# Designing a nanobody against an NYN domain-containing protein

Target, an NYN domain-containing protein: MNNNSETKLVMLIDWQNINTYCYPNKVNLDSIIEQARTWGDLRHSIAFSGFEDKNGGMVRRLHSKSIEPRFTLTKQIKPKNGSRPRIKNAADIHLAVAAMSISHSSPGVSGFVIVSGDGGFLPLIRELKLLGNRVYVISPSPKSTQKALYQEVDGLAYYSELDGEEE

Starting nanobody, numbered sequentially along the chain: QVQLVESGGGLVQAGGTLKLSCAASGSISSFDRLAWYRQAPGKQRELVASIWSTGFTNYADSVKGRFTISKDNAENTLYLRMNSLKPEDTAVYYCKALLVLPGSSESYWGQGTQVTVSS

Modelled complex:
């Protein structure tokens, strides 16, 4: 058993990354929370999403598990000549900014759990570790995990192993 | 490499009780999650119950109130107590252990034990 009182964790969820993996099933939030709790004392959780929650269903689910939803601006990029519209969001940037802000402003926090398999978070992970934090990752699956993460994190879990088997 | 061996299955009449055991060759206190799964003929394998190193337990809706998952770290054994058994509980029951390490994640499965519930 780890001493939970020594590592104070904040969990930051790249919602689209994990939600897309789980579709059409809902994300099992208890599995994510319990995995994070194996690494330390989970003090706060934030989910960053790039689109609005039409009927409030996602917000209610997140709230029921004490996860703060943060919605980021979603832009539909309109092409000039008849191409299919594209959707762009800045959730990964907002996650990174929040992590750095917390690491500098919250002296009780000593670690981070990032829920994403996106290798674009490698610079964030390295910077947080340079600042003295532990950094853990929950990735959707081995296939969706950029290999560079394997060497950089203090722990790596796969959602596919936490939620178990498909039914 | 951790070995998991299930025991305690068998034939039982509806309404009966069974207790399944899963003996681990190593310390079970190091696993992040321990679980029981089952697979009935012609069906996909499904989660029955899980217990996390944090103490959190979860149950499939079909077994809530009838089944209890527990573990004994000193004996390195995971248990499933099954009460009020129904013919629908007939399946091969599997033990699973999840170990999360820096940079890797390992799952271990037992070979299964048959539970048959007669009407």
């Amino acid at each position: 058993m780890n001493n939970n009182s020594e590592t104070k964790l904040v969990m930051l969820i790249d919602w689209q990354n994990i939600n897309t993996y789980c579709y059409p099933n809902k994300v099992n939030l208890d599995s994510i929370i319990e995995q994070a709790r194996t690494w330390g004392d989970l003090r706060h959780s934030i989910a960053f999403s790039g689109f609005e929650d039409k009927n409030g269903g996602m917000v209610r689910r997140l709230h029921s598990k004490s996860i703060e939803p943060r919605f980021t601006l979603t832009k539909q990029i309109k092409p000039k000549n008849g191409s299919r519209p594209r959707i762009k969001n800045a959730a990964d940037i907002h996650l990174a900014v929040a992590a750095m802000s917390i690491s500098h402003s919250s002296p009780g926090v000593s670690g981070f759990v990032i829920v994403s398999g996106d290798g674009g978070f490698l610079p964030l992970i390295r910077e947080l570790k340079l600042l003295g934090n532990r950094v853990y990752v929950i990735s959707p699956s081995p296939k969706s995990t950029q290999k560079a993460l394997y060497q950089e994190v203090d722990g790596l879990a796969y959602y596919s192993e936490l939620d178990g088997e498909e039914e | 490499q951790v070995q998991l061996v299930e025991s305690g299955g068998g034939l039982v009449q509806a309404g009966g009780t069974l207790k399944l055991s899963c003996a681990a060759s190593g310390s079970i206190s190091s696993f992040d999650r321990l679980a029981w799964y089952r697979q009935a003929p012609g069906k996909q394998r499904e989660l029955v119950a899980s217990i996390w190193s944090t103490g959190f337990t979860n149950y499939a809706d079909s077994v809530k109130g009838r089944f209890t998952i527990s573990k004994d770290n000193a004996e390195n054994t995971l248990y499933l107590r099954m009460n009020s058994l129904k013919p629908e509980d007939t399946a091969v029951y599997y033990c699973k252990a999840l170990l999360v390490l820096p940079g890797s994640s390992e799952s271990y499965w037992g070979q299964g034990t048959q539970v048959t519930v007669s009407s």

All structures and binding outcomes here are predicted from modeled complexes, not measured.

## CDR2 and the target's helix

Q: True or false: with tryptophan 52 to tyrosine and leucine 101 to isoleucine, the binder is predicted to bind less well than the starting nanobody.

A: True, far less well. The original Trp52 rests against target Ser31, Glu34, Gln35 and Leu162, while binder Leu101 only grazes target Gly155 and Leu156. The mutant has no reliable modeled placement, so contacts cannot show which replacement matters.

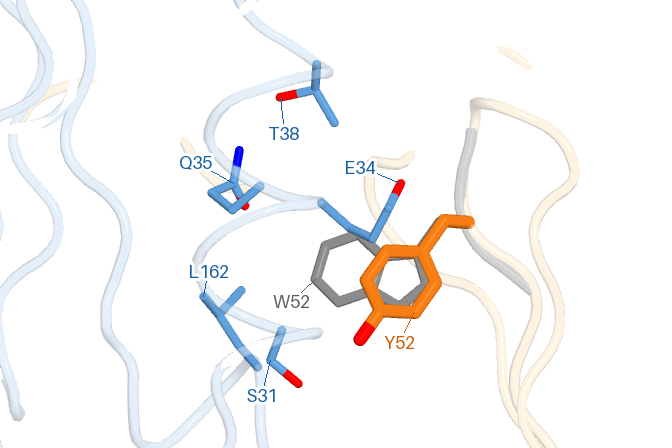
Tryptophan 52 to tyrosine, overlaid on the earlier pose, with the old side chain gray, the new one orange, and target Ser31, Glu34, Gln35 and Leu162 blue. Each close-up shows one of several predicted models, with close polar atoms joined by dashes; the description keeps to bonds found in a majority of the models.

Q: Is aspartate 32 to asparagine, together with tryptophan 52 to tyrosine, an upgrade for binding?

A: Yes, a large predicted upgrade, and this mutant becomes the parent sequence. Binder Asn32 keeps aspartate's hydrogen bond to target Thr38 but loses the one to Gln35. Binder Tyr52 stays against target Glu34 and hydrogen-bonds to Asp163, a natural partner for a hydroxyl. Since the previous mutant also has Tyr52, that residue alone does not guarantee a gain.

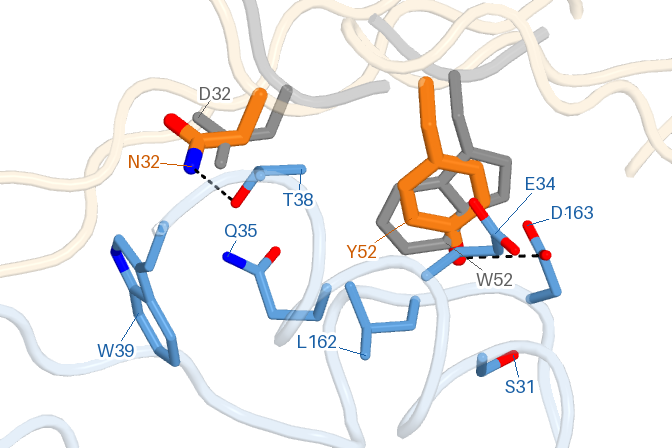
Tryptophan 52 to tyrosine and aspartate 32 to asparagine, with target Glu34, Gln35, Thr38 and Asp163.

Q: Following phenylalanine 56 to threonine and proline 102 to asparagine, how does the binder compare with the parent sequence?

A: It is predicted to bind far worse. In the parent sequence, Phe56 lies against target Asp30 and Glu34, and Pro102 against target Asp154. The mutant's position is uncertain, but losing a broad ring or a loop-stiffening proline could be responsible.

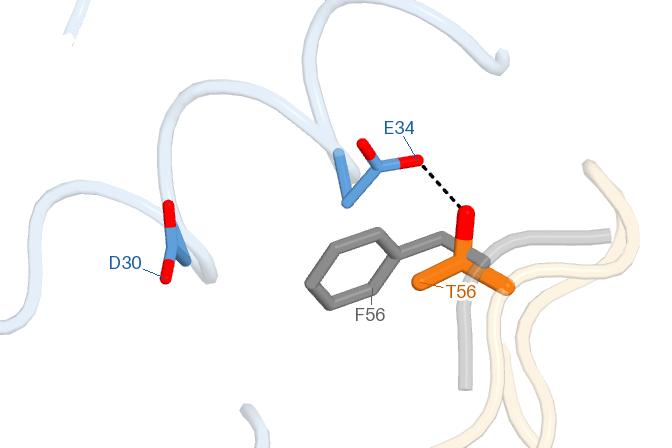
Phenylalanine 56 to threonine, with target Asp30 and Glu34.

Q: Are phenylalanine 56 to tryptophan and serine 105 to glycine, taken together, enhancing, neutral or detrimental for affinity?

A: Strongly detrimental, as computed, with no dependable binding geometry. Tryptophan may be too bulky for phenylalanine's place beside target Asp30 and Glu34. Glycine may loosen CDR3 where binder Ser105 meets target Tyr158.

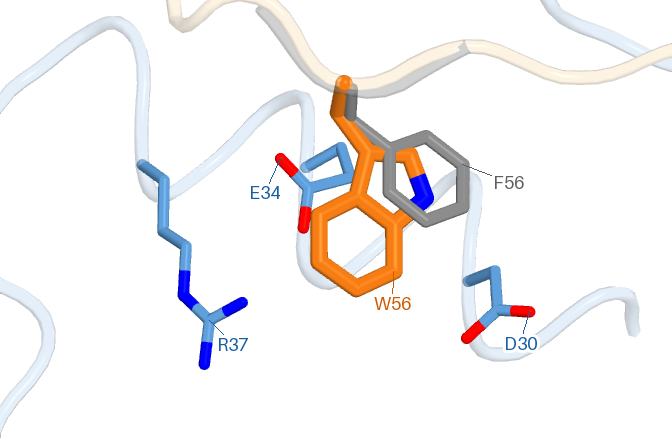
Phenylalanine 56 to tryptophan, overlaid on the earlier pose, with target Asp30, Glu34 and Arg37.

Q: In short, what is the expected effect of tyrosine 52 to lysine and serine 107 to alanine?

A: Binding is expected to diminish sharply. The replacements remove the hydroxyls of binder Tyr52 and Ser107, residues that hydrogen-bond to target Asp163 and Glu161 respectively. The mutant cannot be placed reliably, and adding positive charge near this acidic surface apparently does not compensate.

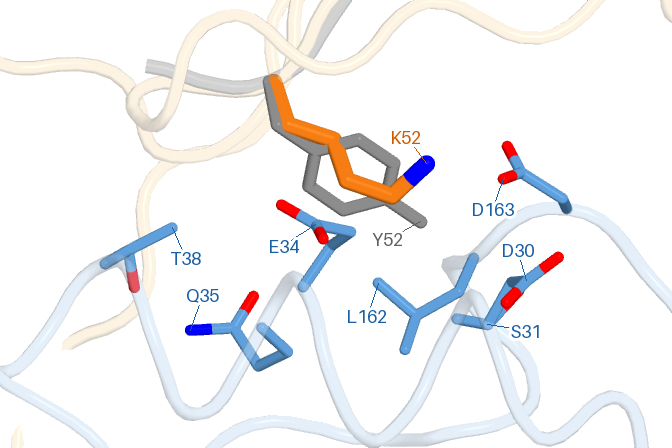
Tyrosine 52 to lysine, overlaid on the earlier pose, with target Glu34, Gln35 and Asp163.

## CDR1 and the target's acidic tail

Q: True or false: with arginine 33 to leucine and serine 104 to arginine, predicted binding falls below that of the parent sequence.

A: False; predicted binding improves, and this mutant becomes the parent sequence. Binder Arg33 forms a salt bridge with target Asp163 and hydrogen-bonds to the backbone of Glu161 and Leu162, whereas leucine simply nestles against target Leu162 and Asp163. Binder Ser50 now reaches that aspartate, and binder Leu101 pairs backbone to backbone with target Leu156. Binder position 104 makes little contact either way, so a snugger fit around leucine is plausible, though unproven.

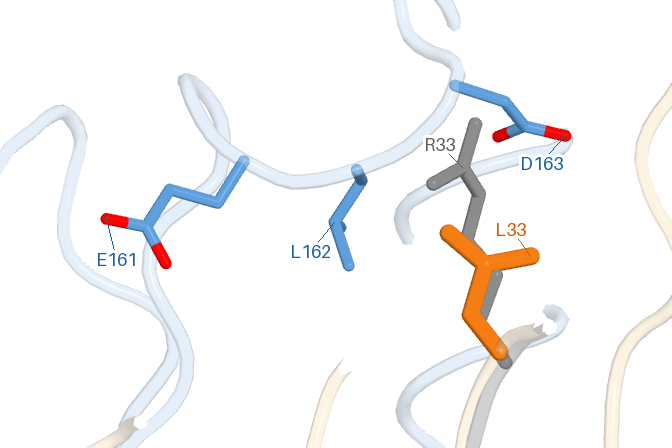
Arginine 33 to leucine, with target Glu161, Leu162 and Asp163.

Q: Is leucine 33 to glycine, with serine 53 to valine, an upgrade over the parent sequence?

A: No, it is a large predicted downgrade. Binder Val53 meets target Thr38 more fully than serine does, but Gly33 gives up nearly all of leucine's packing on target Leu162 and Asp163. Binder Ser50 and Tyr52 lose their hydrogen bonds to that aspartate, although binder Tyr37 gains one. Leucine may help hold the target's tail in position.

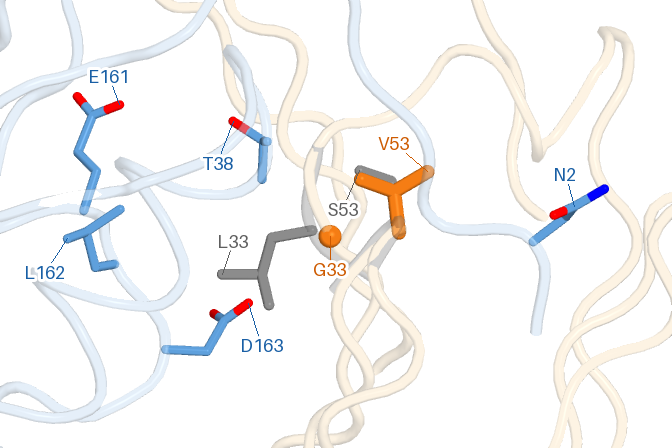
Leucine 33 to glycine and serine 53 to valine, with target Thr38, Leu162 and Asp163.

## The CDR2 rings and the CDR3 tip

Q: Following phenylalanine 56 to asparagine and proline 102 to lysine, how does binding compare with that of the parent sequence?

A: It is predicted to be far worse, and no trustworthy arrangement emerges. Lysine might seem suited to target Asp154, which binder Pro102 touches. Any attraction may be outweighed by losing proline's rigidity or the ring that covers target Asp30 and Glu34.

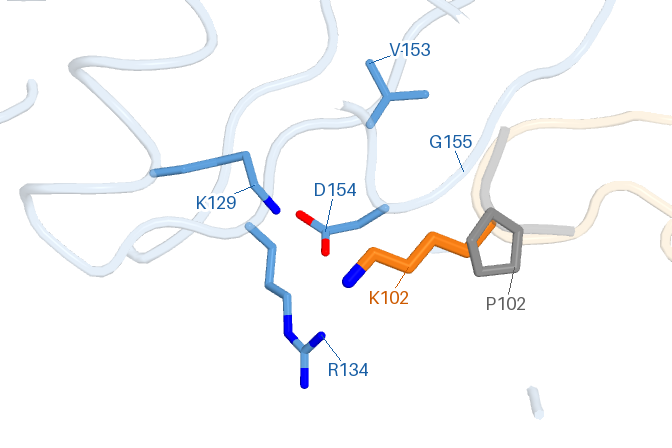
Proline 102 to lysine, overlaid on the earlier pose, with target Lys129, Arg134 and Asp154.

Q: How would you classify tyrosine 52 to phenylalanine with arginine 104 to serine: enhancing, neutral or detrimental?

A: Strongly detrimental to modeled affinity. Binder Phe52 still lies against target Glu34 and Gln35 and adds Ser31 and Leu162, but it has no hydroxyl to offer target Asp163. Binder Ser50 loses its hold on that aspartate too. Because binder position 104 remains peripheral, the missing hydroxyl is the likelier cause, though it is not tested alone.

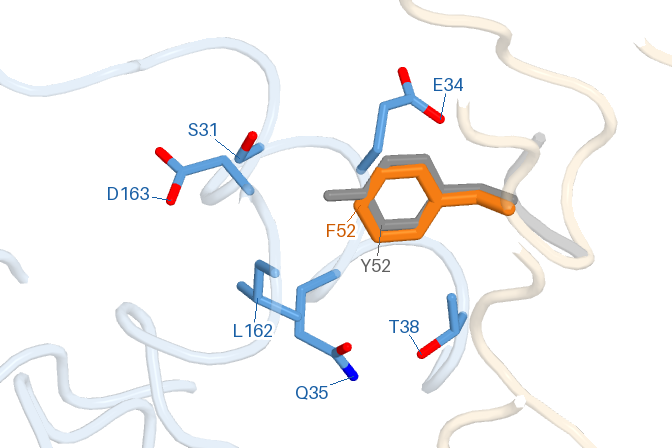
Tyrosine 52 to phenylalanine, with target Ser31, Glu34, Gln35, Leu162 and Asp163.

Q: Briefly, what should tyrosine 52 to glutamine and serine 53 to leucine do to binding?

A: They are expected to weaken it greatly. Glutamine can donate hydrogen bonds but lacks the ring that spans target Glu34, Gln35 and Asp163. Leucine adds bulk where binder Ser53 just brushes target Thr38. With the mutant's placement unresolved, both explanations are tentative.

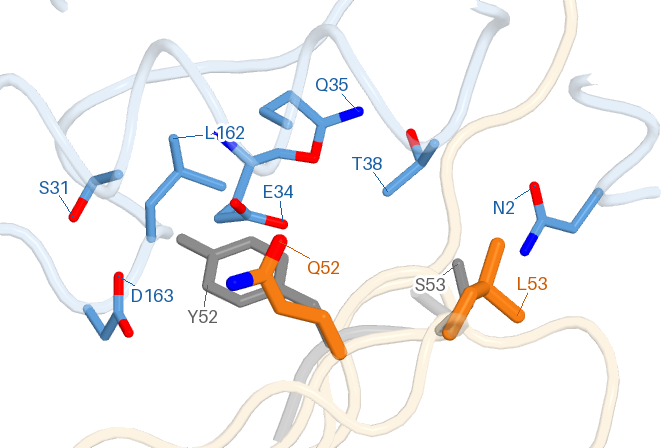
Tyrosine 52 to glutamine and serine 53 to leucine, overlaid on the earlier pose, with target Glu34, Gln35, Thr38 and Asp163.

Q: True or false: with tyrosine 52 to histidine and phenylalanine 56 to leucine, the binder no longer matches the parent sequence in predicted binding.

A: True, it is predicted to bind far less well. Both original rings lean on target Glu34. The smaller replacements may cover that helix poorly, and histidine may not reproduce tyrosine's bond to target Asp163, but the new contacts are too uncertain to tell.

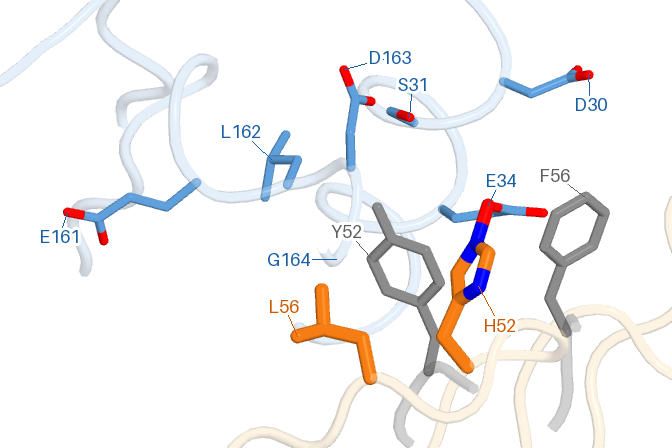
Tyrosine 52 to histidine and phenylalanine 56 to leucine, with target Asp30, Glu34 and Asp163.

## The flanks of CDR3 and the neighboring loops

Q: Is valine 100 to alanine, with serine 107 to valine, an upgrade for binding?

A: Yes, it is a predicted upgrade, and this mutant becomes the parent sequence. Binder Ala100 keeps valine's contact with target Trp39 but loses Ala157. Binder Val107 trades serine's hydrogen bond to target Glu161 for packing against it. Binder Tyr37 gains hydrogen bonds to the target backbone at Leu162 and Gly164, as does binder Lys96 at Leu162. Together, the replacements may let the tail settle closer.

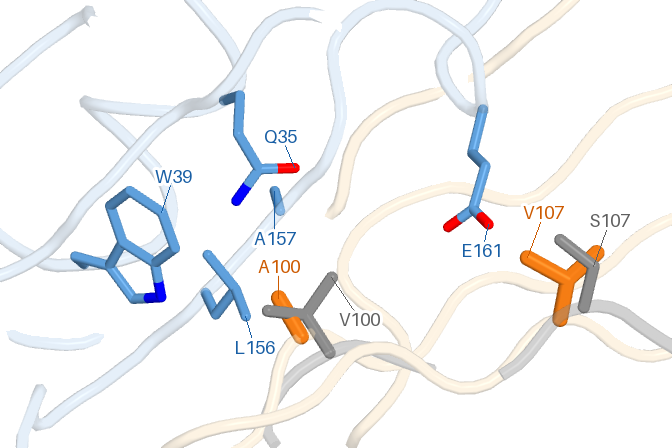
Valine 100 to alanine and serine 107 to valine, with target Trp39, Ala157 and Glu161.

Q: After leucine 33 to lysine and tyrosine 52 to tryptophan, how does the binder compare with the parent sequence?

A: Its computed binding is far worse. Binder Lys33 hydrogen-bonds to the backbone of target Leu162 in place of leucine's packing. Binder Trp52 spreads across the target's helix, but it and binder Ser50 no longer engage target Asp163. Broader coverage seems a poor substitute for those hydrogen bonds, although lysine may share the blame.

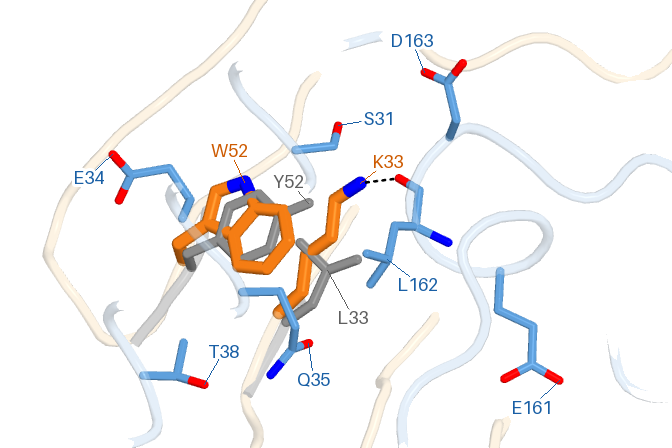
Tyrosine 52 to tryptophan and leucine 33 to lysine, with target Glu34, Gln35, Leu162 and Asp163.

Q: Is leucine 33 to phenylalanine, with leucine 98 to tryptophan, enhancing, neutral or detrimental?

A: Strongly detrimental to predicted affinity. Binder Leu33 fits against target Leu162 and Asp163, and binder Leu98 against target Glu161. Larger rings may crowd out this stretch of the tail, though there is no well-defined complex to confirm it.

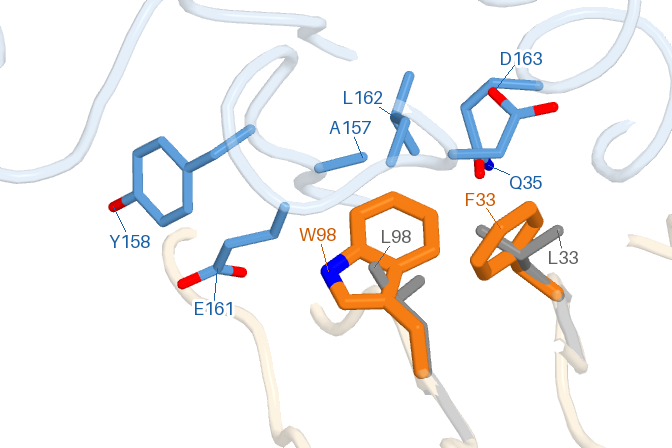
Leucine 98 to tryptophan and leucine 33 to phenylalanine, overlaid on the earlier pose, with target Glu161, Leu162 and Asp163.

Q: What is the expected effect of lysine 96 to glutamate and alanine 100 to serine?

A: Binding is expected to drop steeply. Binder Lys96 hydrogen-bonds to the backbone of target Glu161 and Leu162 and forms a salt bridge with Glu166. Glutamate cannot donate those bonds and probably repels the acidic tail, while serine puts a polar group beside target Trp39. The mutant's own contacts remain undetermined.

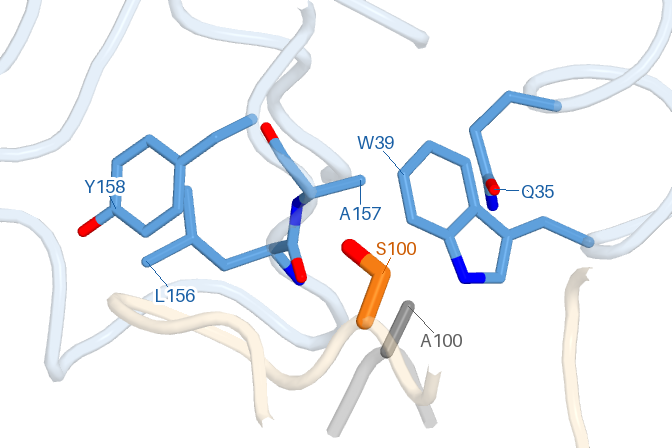
Alanine 100 to serine, overlaid on the earlier pose, with target Trp39 and Ala157.

## The whole interface

The best design carries Asn32, Leu33, Tyr52, Ala100, Arg104 and Val107, and is predicted to bind far better than the starting nanobody.

Its sequence: QVQLVESGGGLVQAGGTLKLSCAASGSISSFNLLAWYRQAPGKQRELVASIYSTGFTNYADSVKGRFTISKDNAENTLYLRMNSLKPEDTAVYYCKALLALPGRSEVYWGQGTQVTVSS

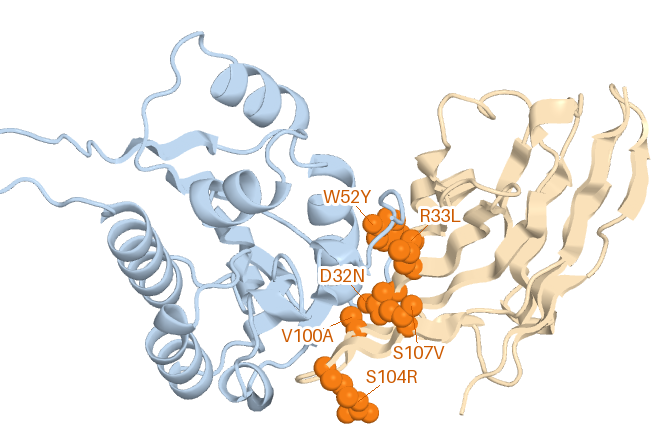
The final complex, with the target pale blue, the binder pale orange and side chains that differ from the start as orange spheres.

Because replacements come in pairs, preferences at single positions are inferences. Along the target's helix, the predictions favor binder Asn32 and Thr54 hydrogen-bonding to target Thr38 and Glu34 respectively, with phenylalanine at binder position 56. Tyrosine at binder position 52 links helix and tail, its ring on the helix and its hydroxyl joining binder Ser50 at target Asp163.

Along the acidic tail, they favor medium-sized aliphatic side chains at binder positions 33, 98 and 107, with binder Tyr37 and a positive Lys96 bonding to the target backbone. Binder Ala100 suffices beside target Trp39, while the CDR3 backbone around Pro102 pairs with target Val153 and Leu156.

In the binder, the predictions argue against replacing Tyr52 or Phe56, putting glycine or a charged side chain at 33, adding bulky rings at 33 and 98, or reversing the charge at 96.